# Editing a nanobody against a fungal beta/gamma crystallin domain

The target was a Streptomyces killer toxin-like beta/gamma crystallin domain-containing protein from Sordariomycetes.

Target sequence: MVRITAASVLAVAATYLQSVSAIKEIDLFSCFGDTQVGINKYFSLGTRAPTDSRVIFRCWADAGETNIDVGNVVTYNSGNNAGFLEYEPGDGWLYRHNFGKNVWNNTRNGKGWGAVVKIHIN

Starting nanobody: QVQLVESGGGLVQAGGSLRLSCAASGRTDSIVAMGWFRQAPGKEREFVAAISPFIGKIYYADSVKGRFTISRDNAKNTVYLQMNSLKPEDTAVYYCAAEDISDIGWDLTINKYWGQGTQVTVSS

Predicted structure:
Amino acid sequence: MVRITAASVLAVAATYLQSVSAIKEIDLFSCFGDTQVGINKYFSLGTRAPTDSRVIFRCWADAGETNIDVGNVVTYNSGNNAGFLEYEPGDGWLYRHNFGKNVWNNTRNGKGWGAVVKIHIN
Amino acid sequence: QVQLVESGGGLVQAGGSLRLSCAASGRTDSIVAMGWFRQAPGKEREFVAAISPFIGKIYYADSVKGRFTISRDNAKNTVYLQMNSLKPEDTAVYYCAAEDISDIGWDLTINKYWGQGTQVTVSS
């Protein structure tokens, strides 16, 4: 049995408070700025519905972690961020994919990501 | 390839309302977002509101939340900005913007289009 002192309790509470995320979803104009390609500041997911030929992006700003429910993900861009995403490609399993900065249009070798259920930006 | 025409600007007293319209024409089938920006004299252009209709997402700048409402008419490729409780600091040229994204062989290209702008002036 691990003894927890008052200092240990405060440290755990501070750790939980530090997990509060600033991460937020932002509009596409802010997401891509003036770039003509997806090399930008922000993390983004590109989705494509089975009946639609276009890719629709959703973007997130700031560090943190958030649970999401974004299906039909075909690609992501990391912008100037490192972190991870968790995804369900449709085989019944949940996976974690780590990424570094400046990843552009990672399609998981054309297979897509299925549903992305969590993102974490360092 | 996309033309945007704004309308609805004008002079209004503080506390009043205006409704801006932006009609898109041309190759509008690839547009994934439409929105509004504004630029006051001597300031940088700033984001106001945007709509991404295919995912049902609407975004507002903090300075306009609760006062401005963006909406879209799919049948007419038109977006609106209803501006209520107007303040002198809302005085600016308001620009409509549209964004398309093309996917050609895994190469994504992002294009932005801008209208000519419409003046909104809020007197104190």

Residues are numbered sequentially along each chain, not by an antibody scheme. Structures and effects on binding all came from computation, with nothing measured.

The site combined a helical stretch (target L28, F29 and F32), a strand (target V55 to R58) and nearby loops. Binder A33, F37, A50, A97, E99 and K112 surrounded target F29. The binder's CDR2 lay against target E25, I56 and R58, while CDR3 reached across to target F57 and W104.

## Round 1: D103L and W106F

Scoring of D103L and W106F placed the predicted binding above that of the starting design. Binder position 103, in CDR3, exchanged a salt bridge with target R48 for a backbone hydrogen bond and stayed against target V55, a plausible partner for leucine. Binder F106 kept the backbone hydrogen bond to target N105 and the contact with T107, adding N109 and G110. Both edits were carried forward.

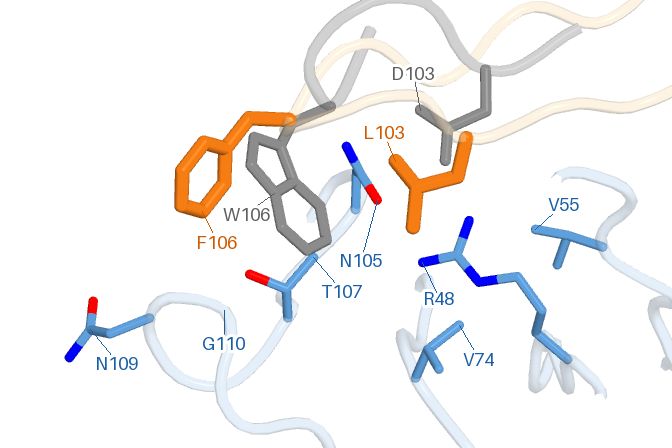
D103L and W106F near target R48, V55 and N105, with old side chains gray, new ones orange and target residues blue. Here and below, any dashes link polar atoms that lie close in one sampled model; some don't hold up in repeat predictions, and the text doesn't count them.

## Round 2: Y59S and L103I

Y59S and L103I yielded a binder predicted to grip far less firmly than the best design so far, with no reliable pose. In CDR2, Y59 had hydrogen-bonded to target E25 and covered I26 and D27, a span serine probably could not reach. Isoleucine's branching may also have fitted poorly against target V55.

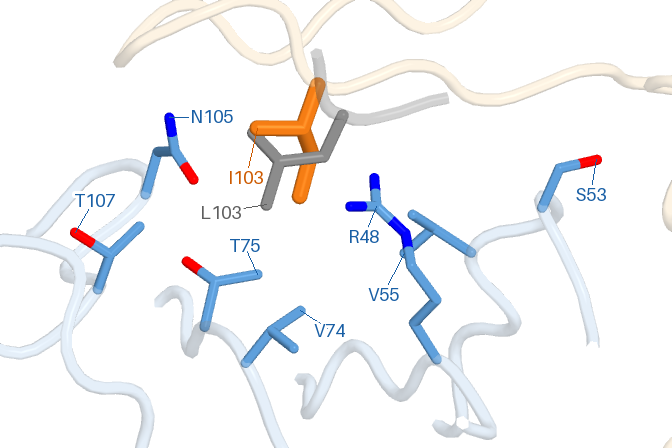
L103I near target R48, V55 and N105.

## Round 3: D29Y and G35W

According to the model, D29Y and G35W sharply decreased binding and left the pose uncertain. In CDR1, the binder's D29 had made a backbone hydrogen bond to target R54, and G35 had grazed target F29. Tryptophan may have crowded the space around that ring.

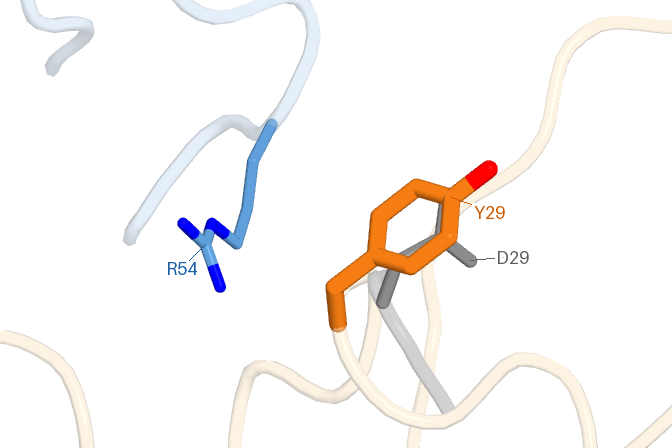
D29Y near target R54, laid onto the earlier pose.

## Round 4: A33S and G35T

With A33S and G35T, the binder was predicted to grip far worse and found no convincing pose. Binder A33 had rested on target L28 and F29, with G35 nearby. Two added hydroxyls probably suited this tight, nonpolar spot poorly.

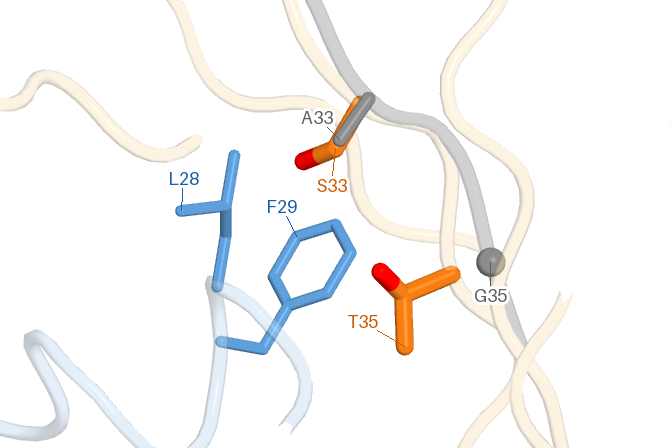
A33S and G35T near target L28 and F29, laid onto the earlier pose.

## Round 5: F54N and S102N

Per the model, binding after F54N and S102N moved steeply downward, and no dependable pose emerged. The binder's F54, in CDR2, had covered target R54 and I56, while S102 had only brushed V55. A polar amide at 54 may have removed useful hydrophobic contact.

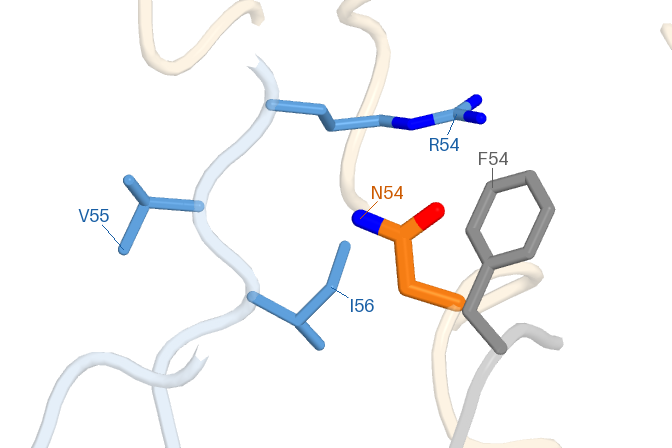
F54N near target R54 and I56, laid onto the earlier pose.

## Round 6: E99M and T109K

The binder with E99M and T109K was predicted to outbind the best design so far. In CDR3, methionine kept glutamate's contacts with target L28 and F29 and added F32, plausibly sparing the cost of burying a charge. Binder position 109 made no lasting contact before or after. Both edits were retained, although binder Y59 lost its hold on target E25.

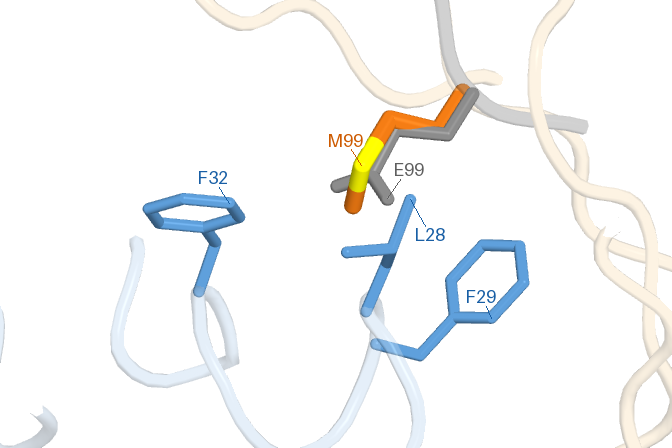
E99M near target L28, F29 and F32.

## Round 7: I55E and L108F

Scoring of I55E and L108F put predicted binding below the best design so far. Binder E55 stayed against target R58 and added I56, but formed no salt bridge. Binder F108 kept target F57 and N105, trading W104 for V55 and T75. The larger ring may have disturbed CDR3, where L103 and F106 both lost contacts.

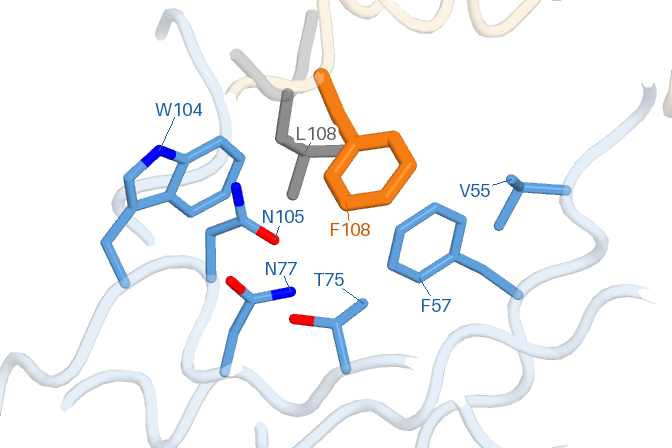
L108F near target V55, F57, T75 and W104.

## Round 8: F54L and M99G

F54L and M99G gave a binder expected to grip more firmly than the best design so far. Leucine kept target I56 but released R54. Glycine gave up packing against target L28, F29 and F32, merely skimming F29. Elsewhere, binder I55 regained target I56, and Y59 its hydrogen bond to E25. Smaller side chains may have let the loops settle better. Both edits were kept.

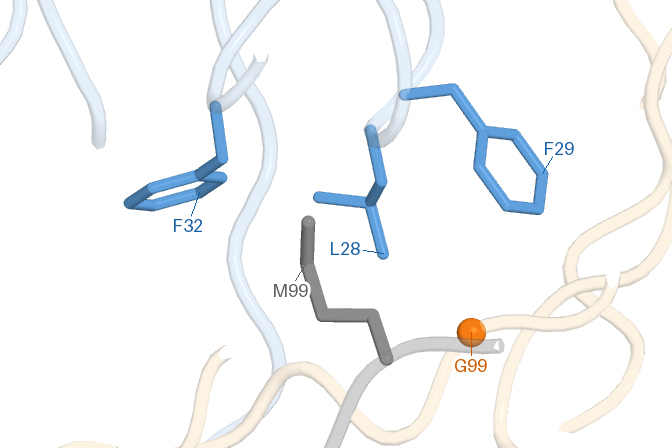
M99G near target L28, F29 and F32.

## Round 9: D29E and L108K

In the model, D29E and L108K greatly decreased binding. Binder position 29 lost its backbone hydrogen bond to target R54 despite keeping its charge. Binder L108 had nestled against target G38, F57 and W104, whereas lysine only grazed Q36, suggesting that this aromatic patch preferred a nonpolar partner.

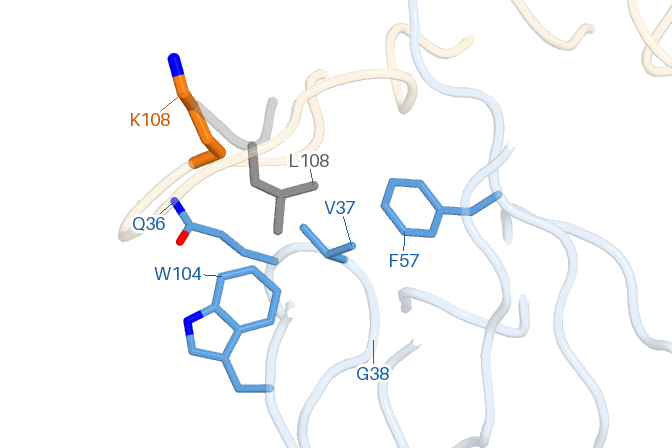
L108K near target Q36, G38, F57 and W104.

## Round 10: I55E and S102T

With I55E and S102T, the modelled grip was much worse. Glutamate touched target I56 and R58 as isoleucine had, again without a salt bridge, and threonine stayed at the strand's fringe. Binder D62 lost its salt bridge with target K24, but the contacts hardly explained so large a drop.

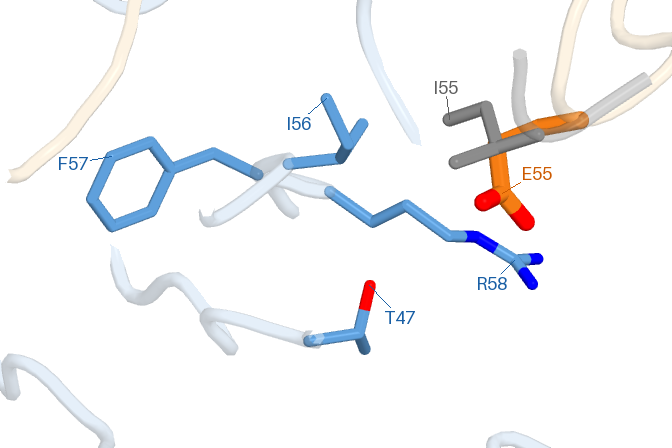
I55E near target I56 and R58.

## Round 11: L103E and K112I

Predicted binding after L103E and K112I moved neither appreciably up nor down. Binder E103 preserved leucine's backbone pairing with target V55 and its contact with F57, trading V55 packing for a hydrogen bond to N105. Binder I112 stayed on target F29 but lost lysine's hydrogen bond to the F32 backbone. Gains and losses may have cancelled, and neither edit was adopted.

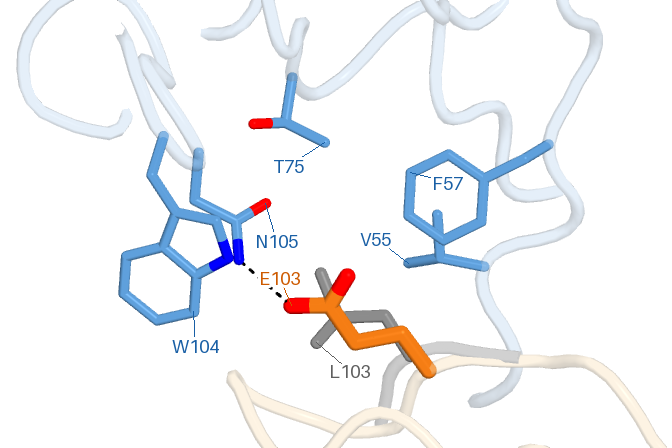
L103E near target V55, F57 and N105.

## Round 12: D29V and G99D

The binder with D29V and G99D was predicted to underperform the best design so far by a wide margin. Valine lost the backbone hydrogen bond to target R54, and aspartate pressed a charge against target F29, probably at a desolvation cost. The pose shifted, bringing binder R27 near the like-charged target R54.

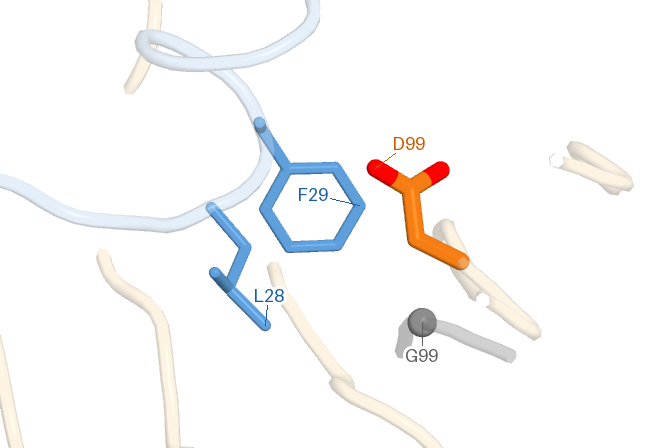
G99D near target L28 and F29.

## Round 13: S52D and I104T

Scoring of S52D and I104T placed predicted binding far below the best design so far, without a trustworthy pose. Binder S52 had lightly touched target L28, an unpromising neighbour for a carboxylate. Binder I104 had leaned on target R54, and threonine offered less nonpolar surface.

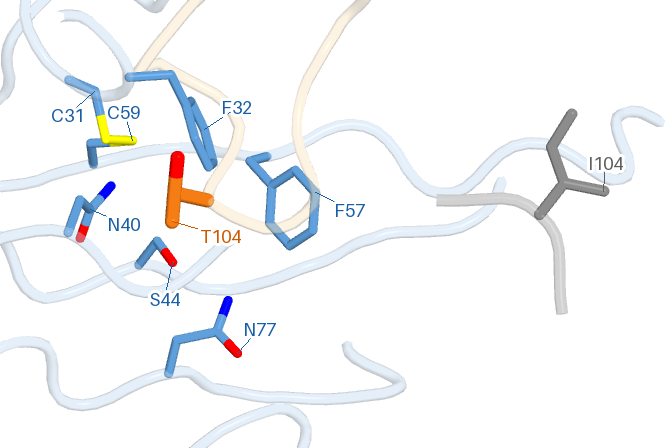
I104T with target F32, N40 and F57, laid onto the earlier pose.

## Round 14: L54Y and A97M

L54Y and A97M yielded a binder predicted to hold less firmly than the best design so far. Tyrosine packed against target R54 and hydrogen-bonded to it, but abandoned I56. Methionine touched target F29, as alanine had. The new hydrogen bond apparently did not offset the lost hydrophobic contact or possible crowding.

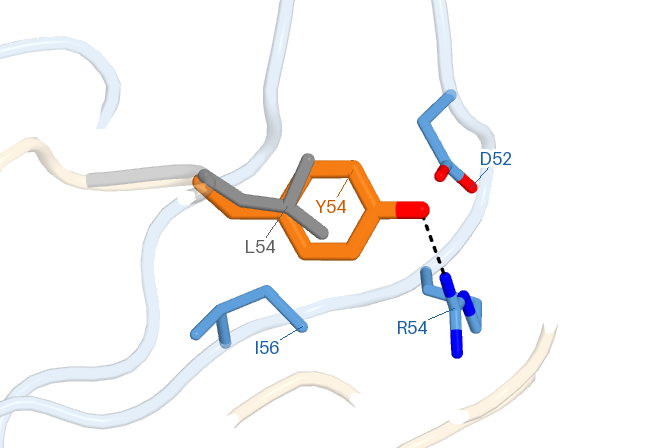
L54Y near target R54 and I56.

## Round 15: S30E and A98S

According to the model, S30E and A98S strongly decreased binding and left no clear pose. Binder S30 and A98 had made only glancing contact with target R54 and F29, respectively, too little to explain the result.

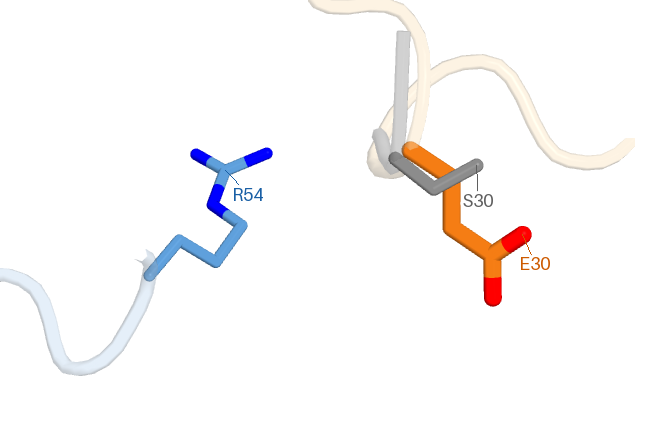
S30E near target R54, laid onto the earlier pose.

## Round 16: M34L and A98Y

With M34L and A98Y, the binder was expected to grip far worse. Both positions remained marginal to target F29, and binder L108 lost target W104. These changes explained little, though strain within the nanobody was possible.

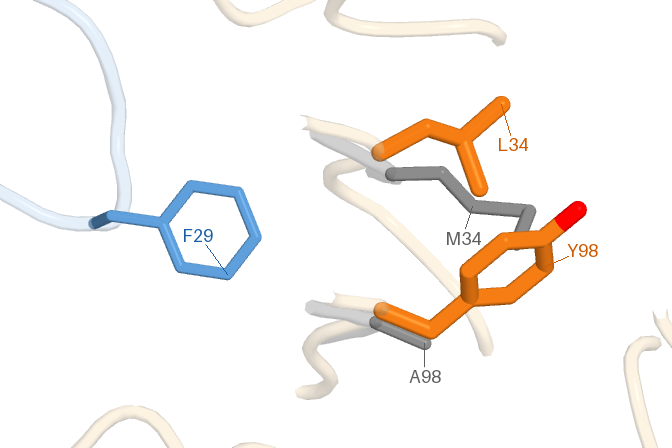
M34L and A98Y near target F29.

## Round 17: L103E and I104V

Per the model, binding after L103E and I104V fell sharply. Neither position held the target steadily, so contacts with target R54, V55 and F57 disappeared, and binder I101 released L28 and F32. L103E had been tolerated alongside K112I, which cast suspicion on I104V or this combination.

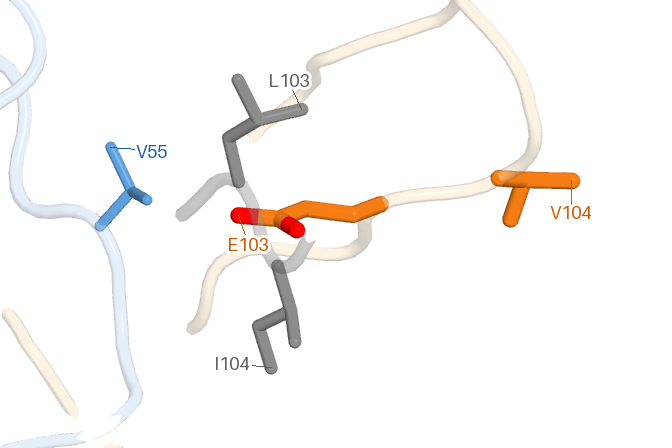
L103E and I104V near target V55, with the old binder laid onto the new pose.

## Round 18: S52W and S102Y

The binder with S52W and S102Y fell far short of the best design so far in predicted binding. Where the serines had made only faint contact, tryptophan packed against target L28 and I56, and tyrosine against R54. The rings may have displaced their neighbours, since binder D29, V32 and K57 all lost contacts.

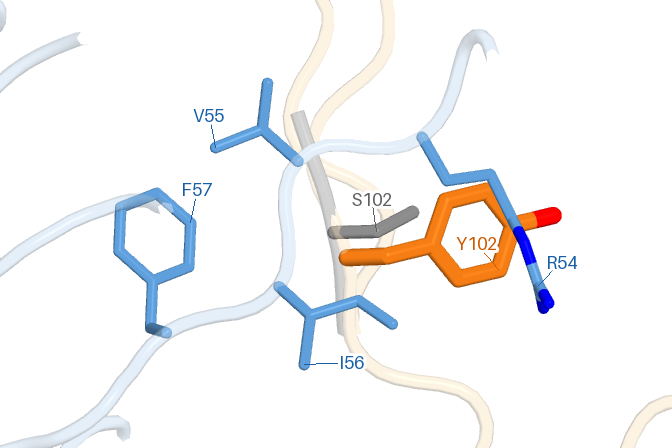
S102Y near target R54, V55, I56 and F57.

## The final design and the target's preferences

The best design came from round 8 and carried F54L, E99G (by way of methionine), D103L, W106F and T109K. It was predicted to bind far better than the start, with a confidently modelled interface.

Final nanobody: QVQLVESGGGLVQAGGSLRLSCAASGRTDSIVAMGWFRQAPGKEREFVAAISPLIGKIYYADSVKGRFTISRDNAKNTVYLQMNSLKPEDTAVYYCAAGDISLIGFDLKINKYWGQGTQVTVSS

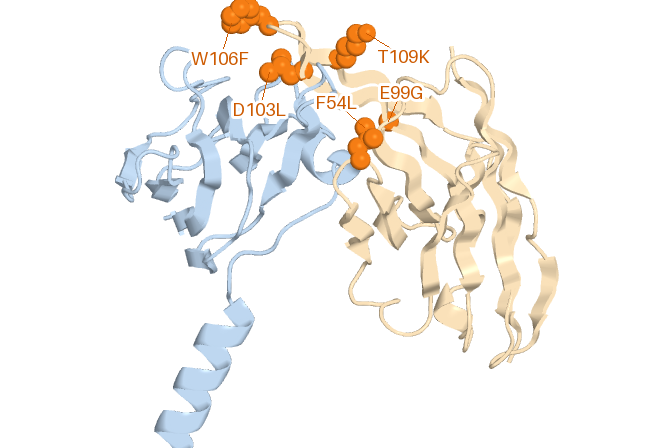
The final complex, with the target pale blue, the binder pale orange and side chains that differ from the start as orange spheres.

Because edits came in pairs, preferences at single positions remain inferences. The predictions favored enclosing target F29 with binder F37, K112 and small residues: alanine at 33, 50 and 97, and glycine at 35 and 99. They favored aliphatic side chains across the other hydrophobic patches: binder V32, L54 and I55 on target I56; I101 and I110 on F32; L103 on V55 and F57; and L108 on F57 and W104. Position 103 could also accept glutamate when its backbone pairing with target V55 survived.

Around these patches, the favored design held target R54 with binder D29 and I104, target E25 with K57 and Y59, and target K24 with D62. The predictions argued against acidic or bulky residues beside target F29, glutamate at binder 55, lysine or phenylalanine at 108, and replacing D29, S52, A98, S102 or I104 with any of the residues tried.